# Side-chain changes in a minibinder against a Deltaproteobacteria response regulator

Target, a response regulator from a Deltaproteobacteria bacterium: MERPVRVLIIDDDEIFCRLLAEILEGRGIEVVWTTDGMVGYEMSLYQPYNLFILDERMPLVLGTELADDLKKDNPDAKIILTSAFADEALRKRSQGLGVPLLSKPFSAKRLLEVVENTLGDTKPHGN

Starting binder, 85 residues: MSEAIERLLDEFEKKGGKMARMRVLLGRYTMKVLEEHGKEELIEEVARLVEERDSERLVKYAKEALGEEEFFEMAEEYREEFWRR

Predicted complex (target, then binder):
């Protein structure tokens, strides 16, 4: 049984979620997304994902808080943080968590580069 | 908030894991704001949604019942309490 790479996007901007999903699905990636961090955390408990793309600023949970918790449950979790407001404190926090930080806005090319690099440590497949 | 509802929420929190704690705490914060605004009639629906363990409906209901500004303010207090443990 062959399985596509599966990504969970958690970002309170629905239009942005749909845009990211289109970009990733165009490369054969299966995307699930939600606009709520609590719901997204719940989704992560019921289904496995190869990669999480997390917005930092969300009402009920910060992306860095969620990333920290996901890594405590699974140290091998692959996570990308995104933010429109990437300051030095956030960059240091992202570095301390060992997760890349994408500053919004970013290009589709940059997104795909970071996704491939993040996943490439274990199983980059196909074109 | 009635003692019966408080006892029920305590029971849910003790029996569940982290997701149950997240839902119960969100429910308590939502009920607190509803009481402050004289909307006590909505508290039982919040309790029912916590019992049903449907996080998406619970969050949606809280947003709709409180309105966006009040939900955002409540969410800040929720986040500080839950994620700081």
């Amino acid at each position: 049984m062959e399985r596509p790479v599966r990504v969970l996007i958690i970002d309170d901007d629905e239009i942005f979620c749909r845009l990211l999903a289109e970009i990733l699905e165009g490369r054969g990636i299966e995307v699930v997304w939600t606009t709520d961090g609590m719901v997204g955390y719940e989704m992560s408990l019921y289904q496995p994902y190869n990669l999480f793309i997390l917005d930092e600023r969300m009402p009920l949970v910060l992306g860095t808080e969620l990333a920290d918790d996901l890594k405590k449950d699974n140290p091998d979790a692959k996570i990308i943080l995104t933010s429109a407001f990437a300051d030095e404190a956030l960059r240091k926090r992202s570095q301390g968590l060992g997760v890349p930080l994408l500053s919004k806005p970013f290009s589709a090319k940059r997104l795909l580069e970071v996704v491939e690099n993040t996943l490439g440590d274990t199983k980059p497949h196909g074109n | 908030m009635s003692e019966a509802i408080e006892r029920l929420l305590d029971e849910f929190e003790k029996k569940g894991g982290k997701m149950a704690r997240m839902r119960v705490l969100l429910g308590r914060y939502t009920m607190k704001v509803l009481e402050e605004h004289g909307k006590e009639e909505l508290i039982e629906e919040v309790a029912r949604l916590v019992e049903e363990r449907d996080s998406e409906r619970l969050v949606k209901y809280a947003k709709e019942a409180l309105g966006e500004e009040e939900f955002f303010e409540m969410a800040e207090e929720y986040r500080e309490e839950f994620w700081r443990r």

The target site combined a helical face (Met38, Val39, Tyr41, Glu42, Leu45, Tyr46), loop residues (Asp36, Pro59, Leu60, Val61, Leu62) and the helical acids Glu65 and Asp69. The binder approached it with helices 2, 4 and 5. All structures and binding effects here were computed, not measured, and may be mistaken.

Every change below was in the binder. Each design was made from, and compared with, the baseline, meaning the best design up to that point.

## Met19Leu/Leu26Phe

Met19Leu/Leu26Phe, both in helix 2, was predicted to boost binding. Leu19 kept target Tyr41, Glu42 and Leu45 while trading Met38 for Tyr46. Phe26 reached target Met38 as well as Leu60, so its larger ring may have covered this nonpolar patch better. Neither change was isolated, and both entered the baseline.

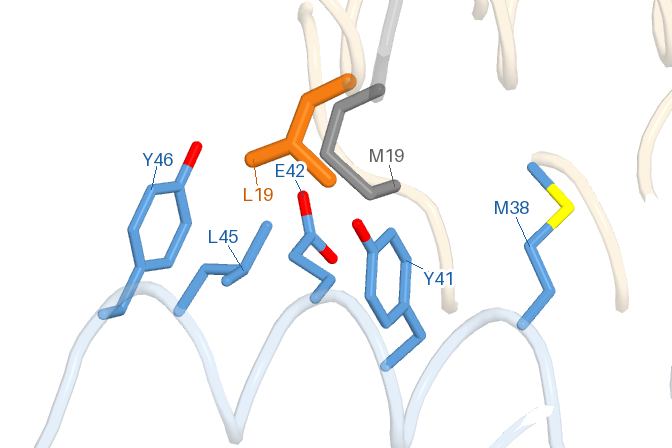
Met19Leu beside target Met38, Tyr41, Glu42, Leu45 and Tyr46, with the old side chain gray, the new one orange and the target blue. Only one of the repeated predictions is pictured each time, with dashes for its possible hydrogen bonds; the discussion ignores those that don't recur across predictions.

## Met22Pro/Phe26Leu/Trp83Phe

Met22Pro/Phe26Leu/Trp83Phe was strongly disfavored by the calculation, which found no reliable placement. Met22 had rested against target Met38 and Tyr41, and proline tends to disrupt helices. Phenylalanine also lacked the NH that Trp83 had offered the target's Leu60 backbone. Either could have mattered, as could the smaller residue at 26.

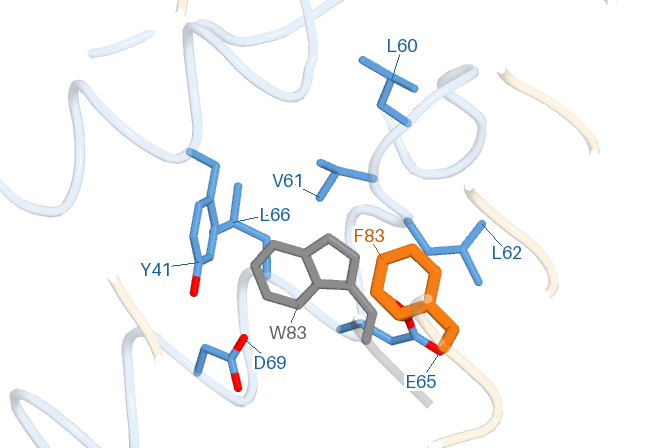
Trp83Phe near target Tyr41, Leu60, Val61, Glu65 and Asp69.

## Trp83Tyr/Arg84Gly

Trp83Tyr/Arg84Gly was superior by the score and became the baseline. At the end of helix 5, Tyr83 gave up target Tyr41 and the Leu60 backbone bond, but stayed against Val61 and Glu65 and hydrogen-bonded to Asp69. Gly84 dropped arginine's contact with target Glu65. A hydroxyl suited to a carboxylate was a plausible explanation, though glycine may have contributed.

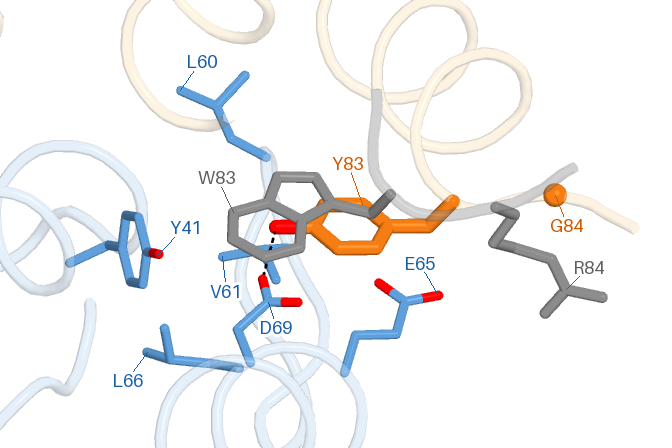
Trp83Tyr/Arg84Gly with target Tyr41, Leu60, Val61, Glu65 and Asp69.

## Val59Glu/Ala75Ser/Arg79Asn

With Val59Glu/Ala75Ser/Arg79Asn, the design was far inferior by the score and its docking uncertain. Val59 had touched target Asp36, which could repel a glutamate. Ala75 had sat against nonpolar target Pro59 and Leu60. Arg79 had run along the target's Leu60–Leu62 loop to a salt bridge with Glu65, which short, neutral asparagine could not reproduce.

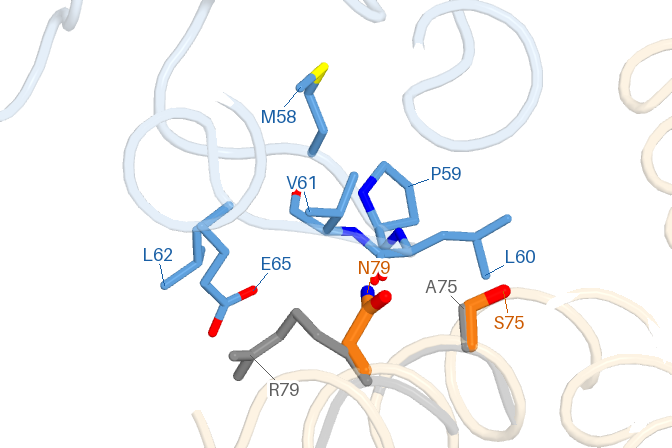
Arg79Asn/Ala75Ser overlaid on the earlier pose, by target Pro59, Leu60, Val61, Leu62 and Glu65.

## Lys15Arg/Tyr29Lys

Lys15Arg/Tyr29Lys left predicted binding essentially unchanged, and the baseline stayed. Neither position, in helices 1 and 2 respectively, made lasting contact with the target before or after.

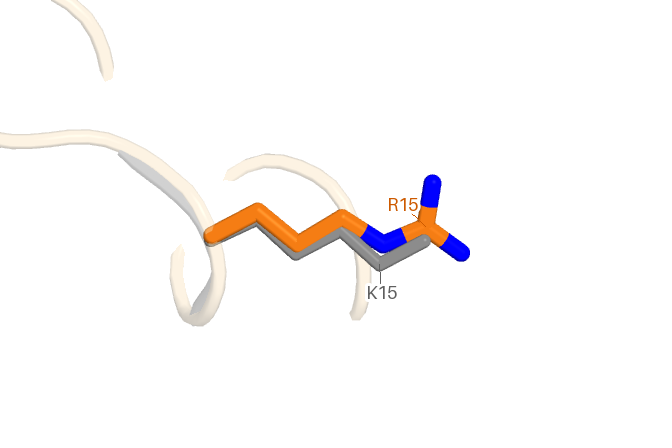
Lys15Arg, with no target residue near enough to draw.

## Tyr78Arg/Tyr83Met

Tyr78Arg/Tyr83Met was predicted to bind much more weakly. Arg78 only grazed target Leu60, where the tyrosine had nestled. Met83 retained target Val61 and Glu65 but lost the Asp69 hydrogen bond. Binder Arg79 also lost its salt bridge and came near the target's like-charged Arg57, suggesting that these helix 5 rings helped position it.

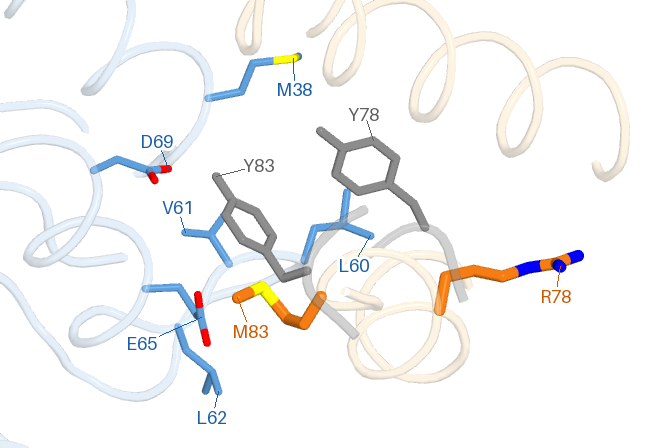
Tyr83Met/Tyr78Arg with target Met38, Leu60, Val61, Glu65 and Asp69.

## Met22Leu/Ala75Val

The calculation heavily disfavored Met22Leu/Ala75Val and could not settle on a binding mode. Both changes stayed nonpolar but added branching. Leucine may have fitted target Met38 and Tyr41 less well than flexible methionine, or valine may have crowded target Pro59 and Leu60.

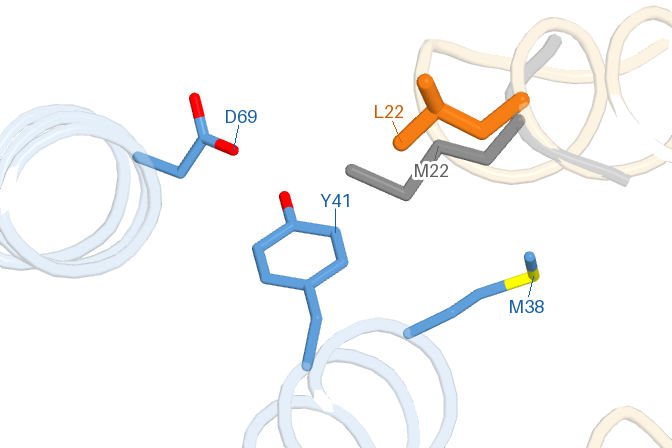
Met22Leu superimposed on the earlier pose, near target Met38, Tyr41 and Asp69.

## Lys18Met/Val59Tyr

Lys18Met/Val59Tyr was predicted to diminish binding. Met18, in helix 2, still touched target Tyr41 and Asp69 but could not form lysine's salt bridge to Asp69. Tyr59, in helix 4, kept target Asp36 and added Leu60. The extra contact perhaps failed to repay the lost charge pair.

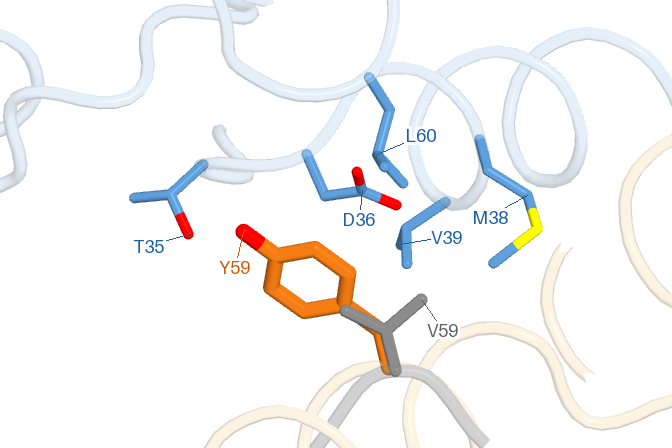
Val59Tyr among target Thr35, Asp36, Met38, Val39 and Leu60.

## Leu19Phe/Asp54Glu

Leu19Phe/Asp54Glu proved markedly inferior by the score. Phe19 lost target Tyr41 and Leu45, keeping only Glu42. In a binder loop, Asp54 had sat near the like-charged target Glu42, which Glu54 merely brushed. Binder Arg23 lost its salt bridge to that glutamate, so the bulky ring may have unseated helix 2.

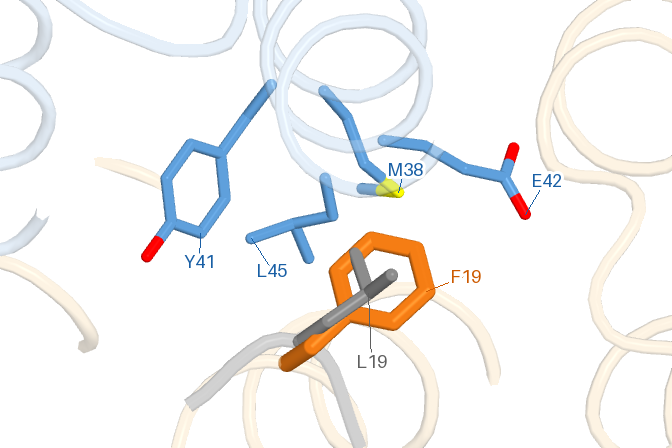
Leu19Phe facing target Met38, Tyr41, Glu42 and Leu45.

## Lys18Arg/Phe26Gly/Glu56Arg

For Lys18Arg/Phe26Gly/Glu56Arg, predicted binding fell sharply, with no dependable model of the complex. Arg18 preserved the charge that had paired with target Asp69, while Arg56 reversed a charge beside target Val39. Gly26 removed the ring covering target Met38 and Leu60 and probably loosened helix 2, making it the likeliest, though unproven, cause.

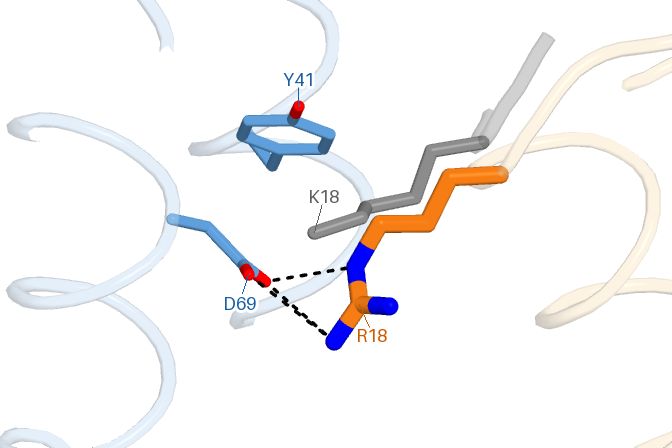
Lys18Arg next to target Tyr41 and Asp69.

## Phe12Leu/Gly27Ala/Glu70Ala

Phe12Leu/Gly27Ala/Glu70Ala was predicted to bind more tightly and became the baseline. These positions, in helices 1, 2 and 5, had no persistent target contact in either design, so contacts did not explain the gain. Alanine generally suits a helix better than glycine, and a steadier fold was one possibility.

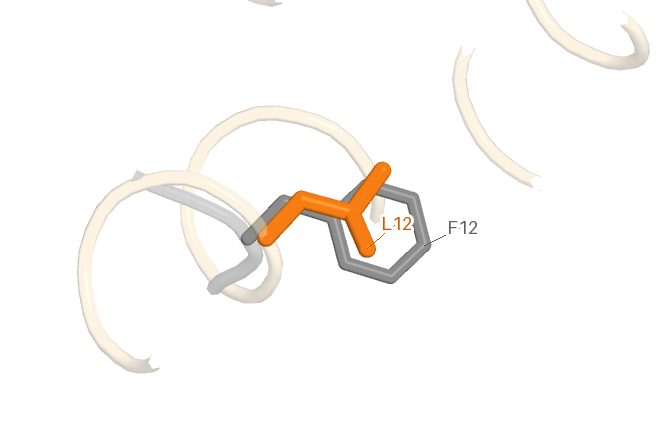
Phe12Leu, too far from the target for any of its residues to appear.

## Phe26Tyr/Arg53Leu/Tyr83Ala

Phe26Tyr/Arg53Leu/Tyr83Ala was strongly disfavored by the calculation. Tyr26 still met target Met38 and Leu60, and loop position 53 remained marginal to target Glu42. Ala83, however, lost all of tyrosine's contacts, the binder shifted, and its Arg79 left target Val61 and Leu62. That pointed toward position 83 without isolating it.

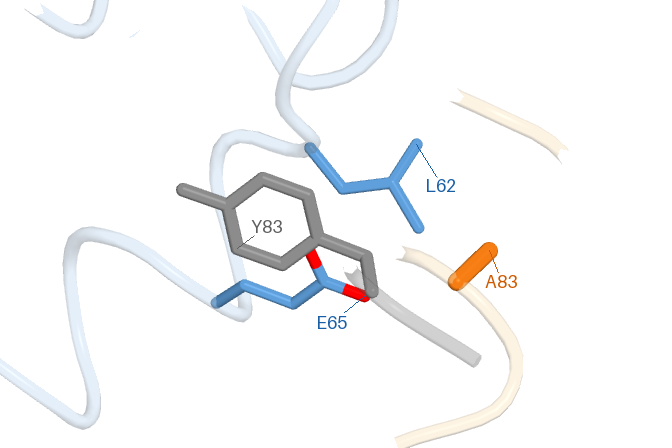
Tyr83Ala near target Leu62 and Glu65, with the old binder laid onto the new pose.

## Arg23Trp/Arg79Gln

Arg23Trp/Arg79Gln was predicted to diminish binding greatly, and no trustworthy pose emerged. Arg23 in helix 2 had formed a salt bridge with target Glu42, and Arg79 in helix 5 with target Glu65. Neutral replacements presumably left both acids without a complementary charge.

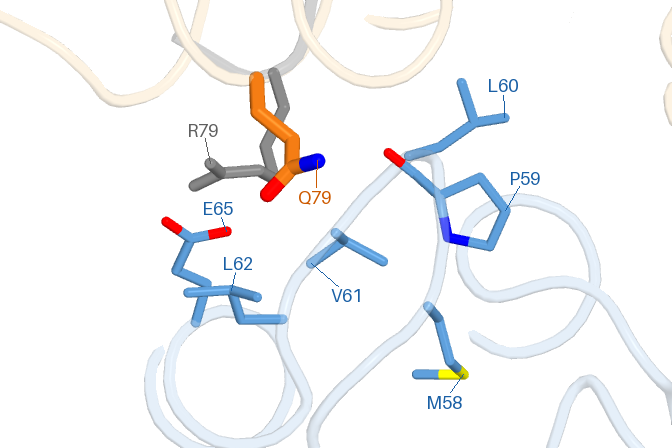
Arg79Gln placed on the earlier pose, beside target Pro59, Leu60, Val61, Leu62 and Glu65.

## Arg23His/Val59Arg/Tyr83Leu

By the score, Arg23His/Val59Arg/Tyr83Leu was far inferior, and the binder's position was unresolved. Short, mostly neutral histidine was a poor stand-in for the arginine at target Glu42, and leucine had no hydroxyl for target Asp69. Any attraction between Arg59 and target Asp36 apparently did not compensate.

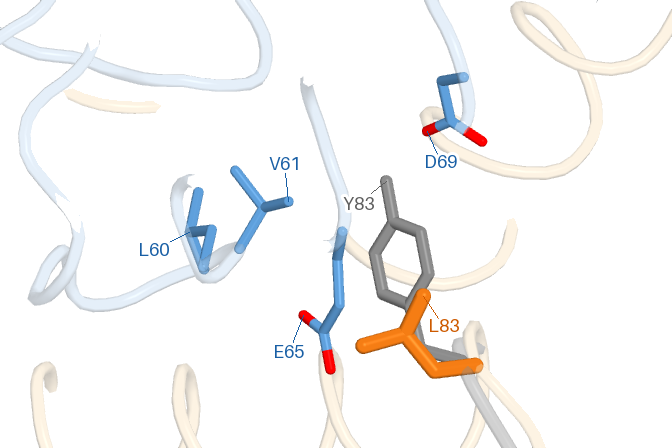
Tyr83Leu overlaid on the earlier pose, with target Leu60, Val61, Glu65 and Asp69.

## Phe26Leu/Tyr83Leu

Much weaker binding was predicted for Phe26Leu/Tyr83Leu. Leu26 maintained contact with target Met38 and Leu60, but Leu83 lost target Val61 and Asp69, touching only Glu65. Binder Arg79 exchanged its Glu65 salt bridge for hydrogen bonds to the backbone of target Met58 and Pro59, again suggesting that Tyr83 helped organize this corner.

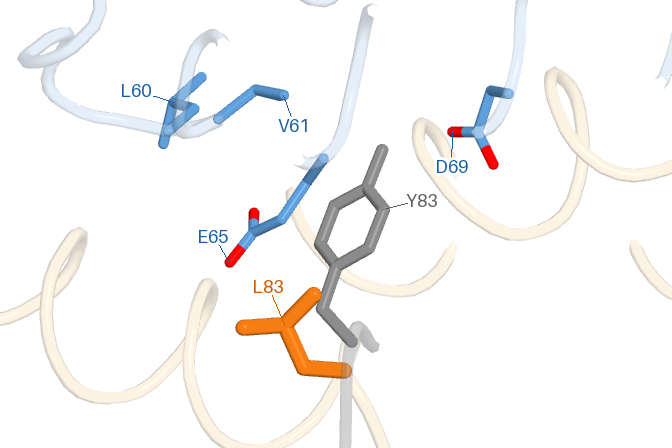
Tyr83Leu alongside target Leu60, Val61, Glu65 and Asp69.

## Met22Phe/Ser55Thr/Tyr78Val

Met22Phe/Ser55Thr/Tyr78Val was disfavored by the calculation. Phe22 traded target Tyr41 for Leu60, and binder Phe26 lost target Met38, perhaps because the rings competed for space. Thr55, in helix 4, kept a hydrogen bond to target Glu42 but lost serine's backbone bond and its contact with target Val39. Val78 still reached target Leu60.

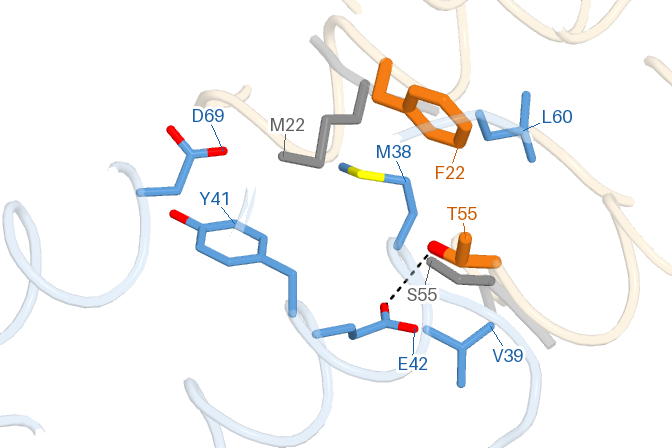
Ser55Thr/Met22Phe with target Met38, Val39, Tyr41, Glu42 and Leu60.

## Phe26His/Glu56Leu

Phe26His/Glu56Leu was predicted to bind far more weakly. Leu56 touched target Val39 as glutamate had, while His26 kept target Leu60 but lost Met38. Binder Arg79 also lost its salt bridge to target Glu65. A smaller, more polar ring probably suited the nonpolar patch poorly.

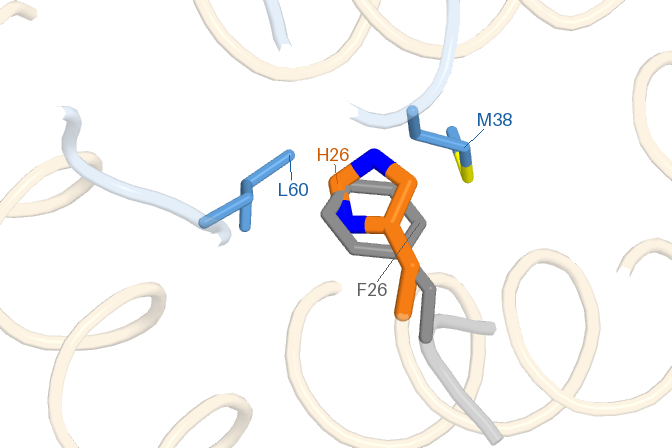
Phe26His beside target Met38 and Leu60.

## The best design and what the target wants

The best design carried Phe12Leu/Met19Leu/Leu26Phe/Gly27Ala/Glu70Ala/Trp83Tyr/Arg84Gly. It was far superior to the start by the score, with a confidently predicted interface.

Final sequence: MSEAIERLLDELEKKGGKLARMRVLFARYTMKVLEEHGKEELIEEVARLVEERDSERLVKYAKEALGEEAFFEMAEEYREEFYGR

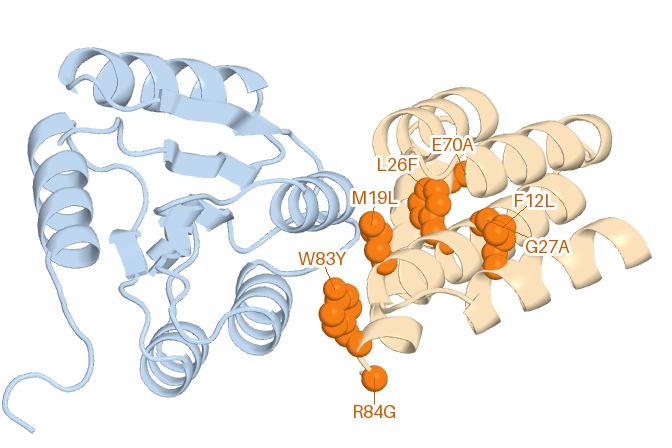
The final complex, with the target pale blue, the binder pale orange and side chains that differ from the start as orange spheres.

The predictions favored well-fitted nonpolar side chains at the center: binder Leu19 and Met22 against target Tyr41, Met22 and Phe26 against target Met38, and Phe26, a small Ala75 and Tyr78 around target Leu60. On the target's acids, they favored positive charges and hydrogen-bond donors: binder Arg23 and Ser55 for Glu42, Arg79 for Glu65, and Lys18 and Tyr83 for Asp69.

Disfavored designs removed those charges, put a nonaromatic residue or phenylalanine at binder position 83, added bulk or branching at 19, 22 or 75, or placed proline or glycine in helix 2. Because changes always came in groups, these preferences were inferences about individual positions, and none was tested at the bench.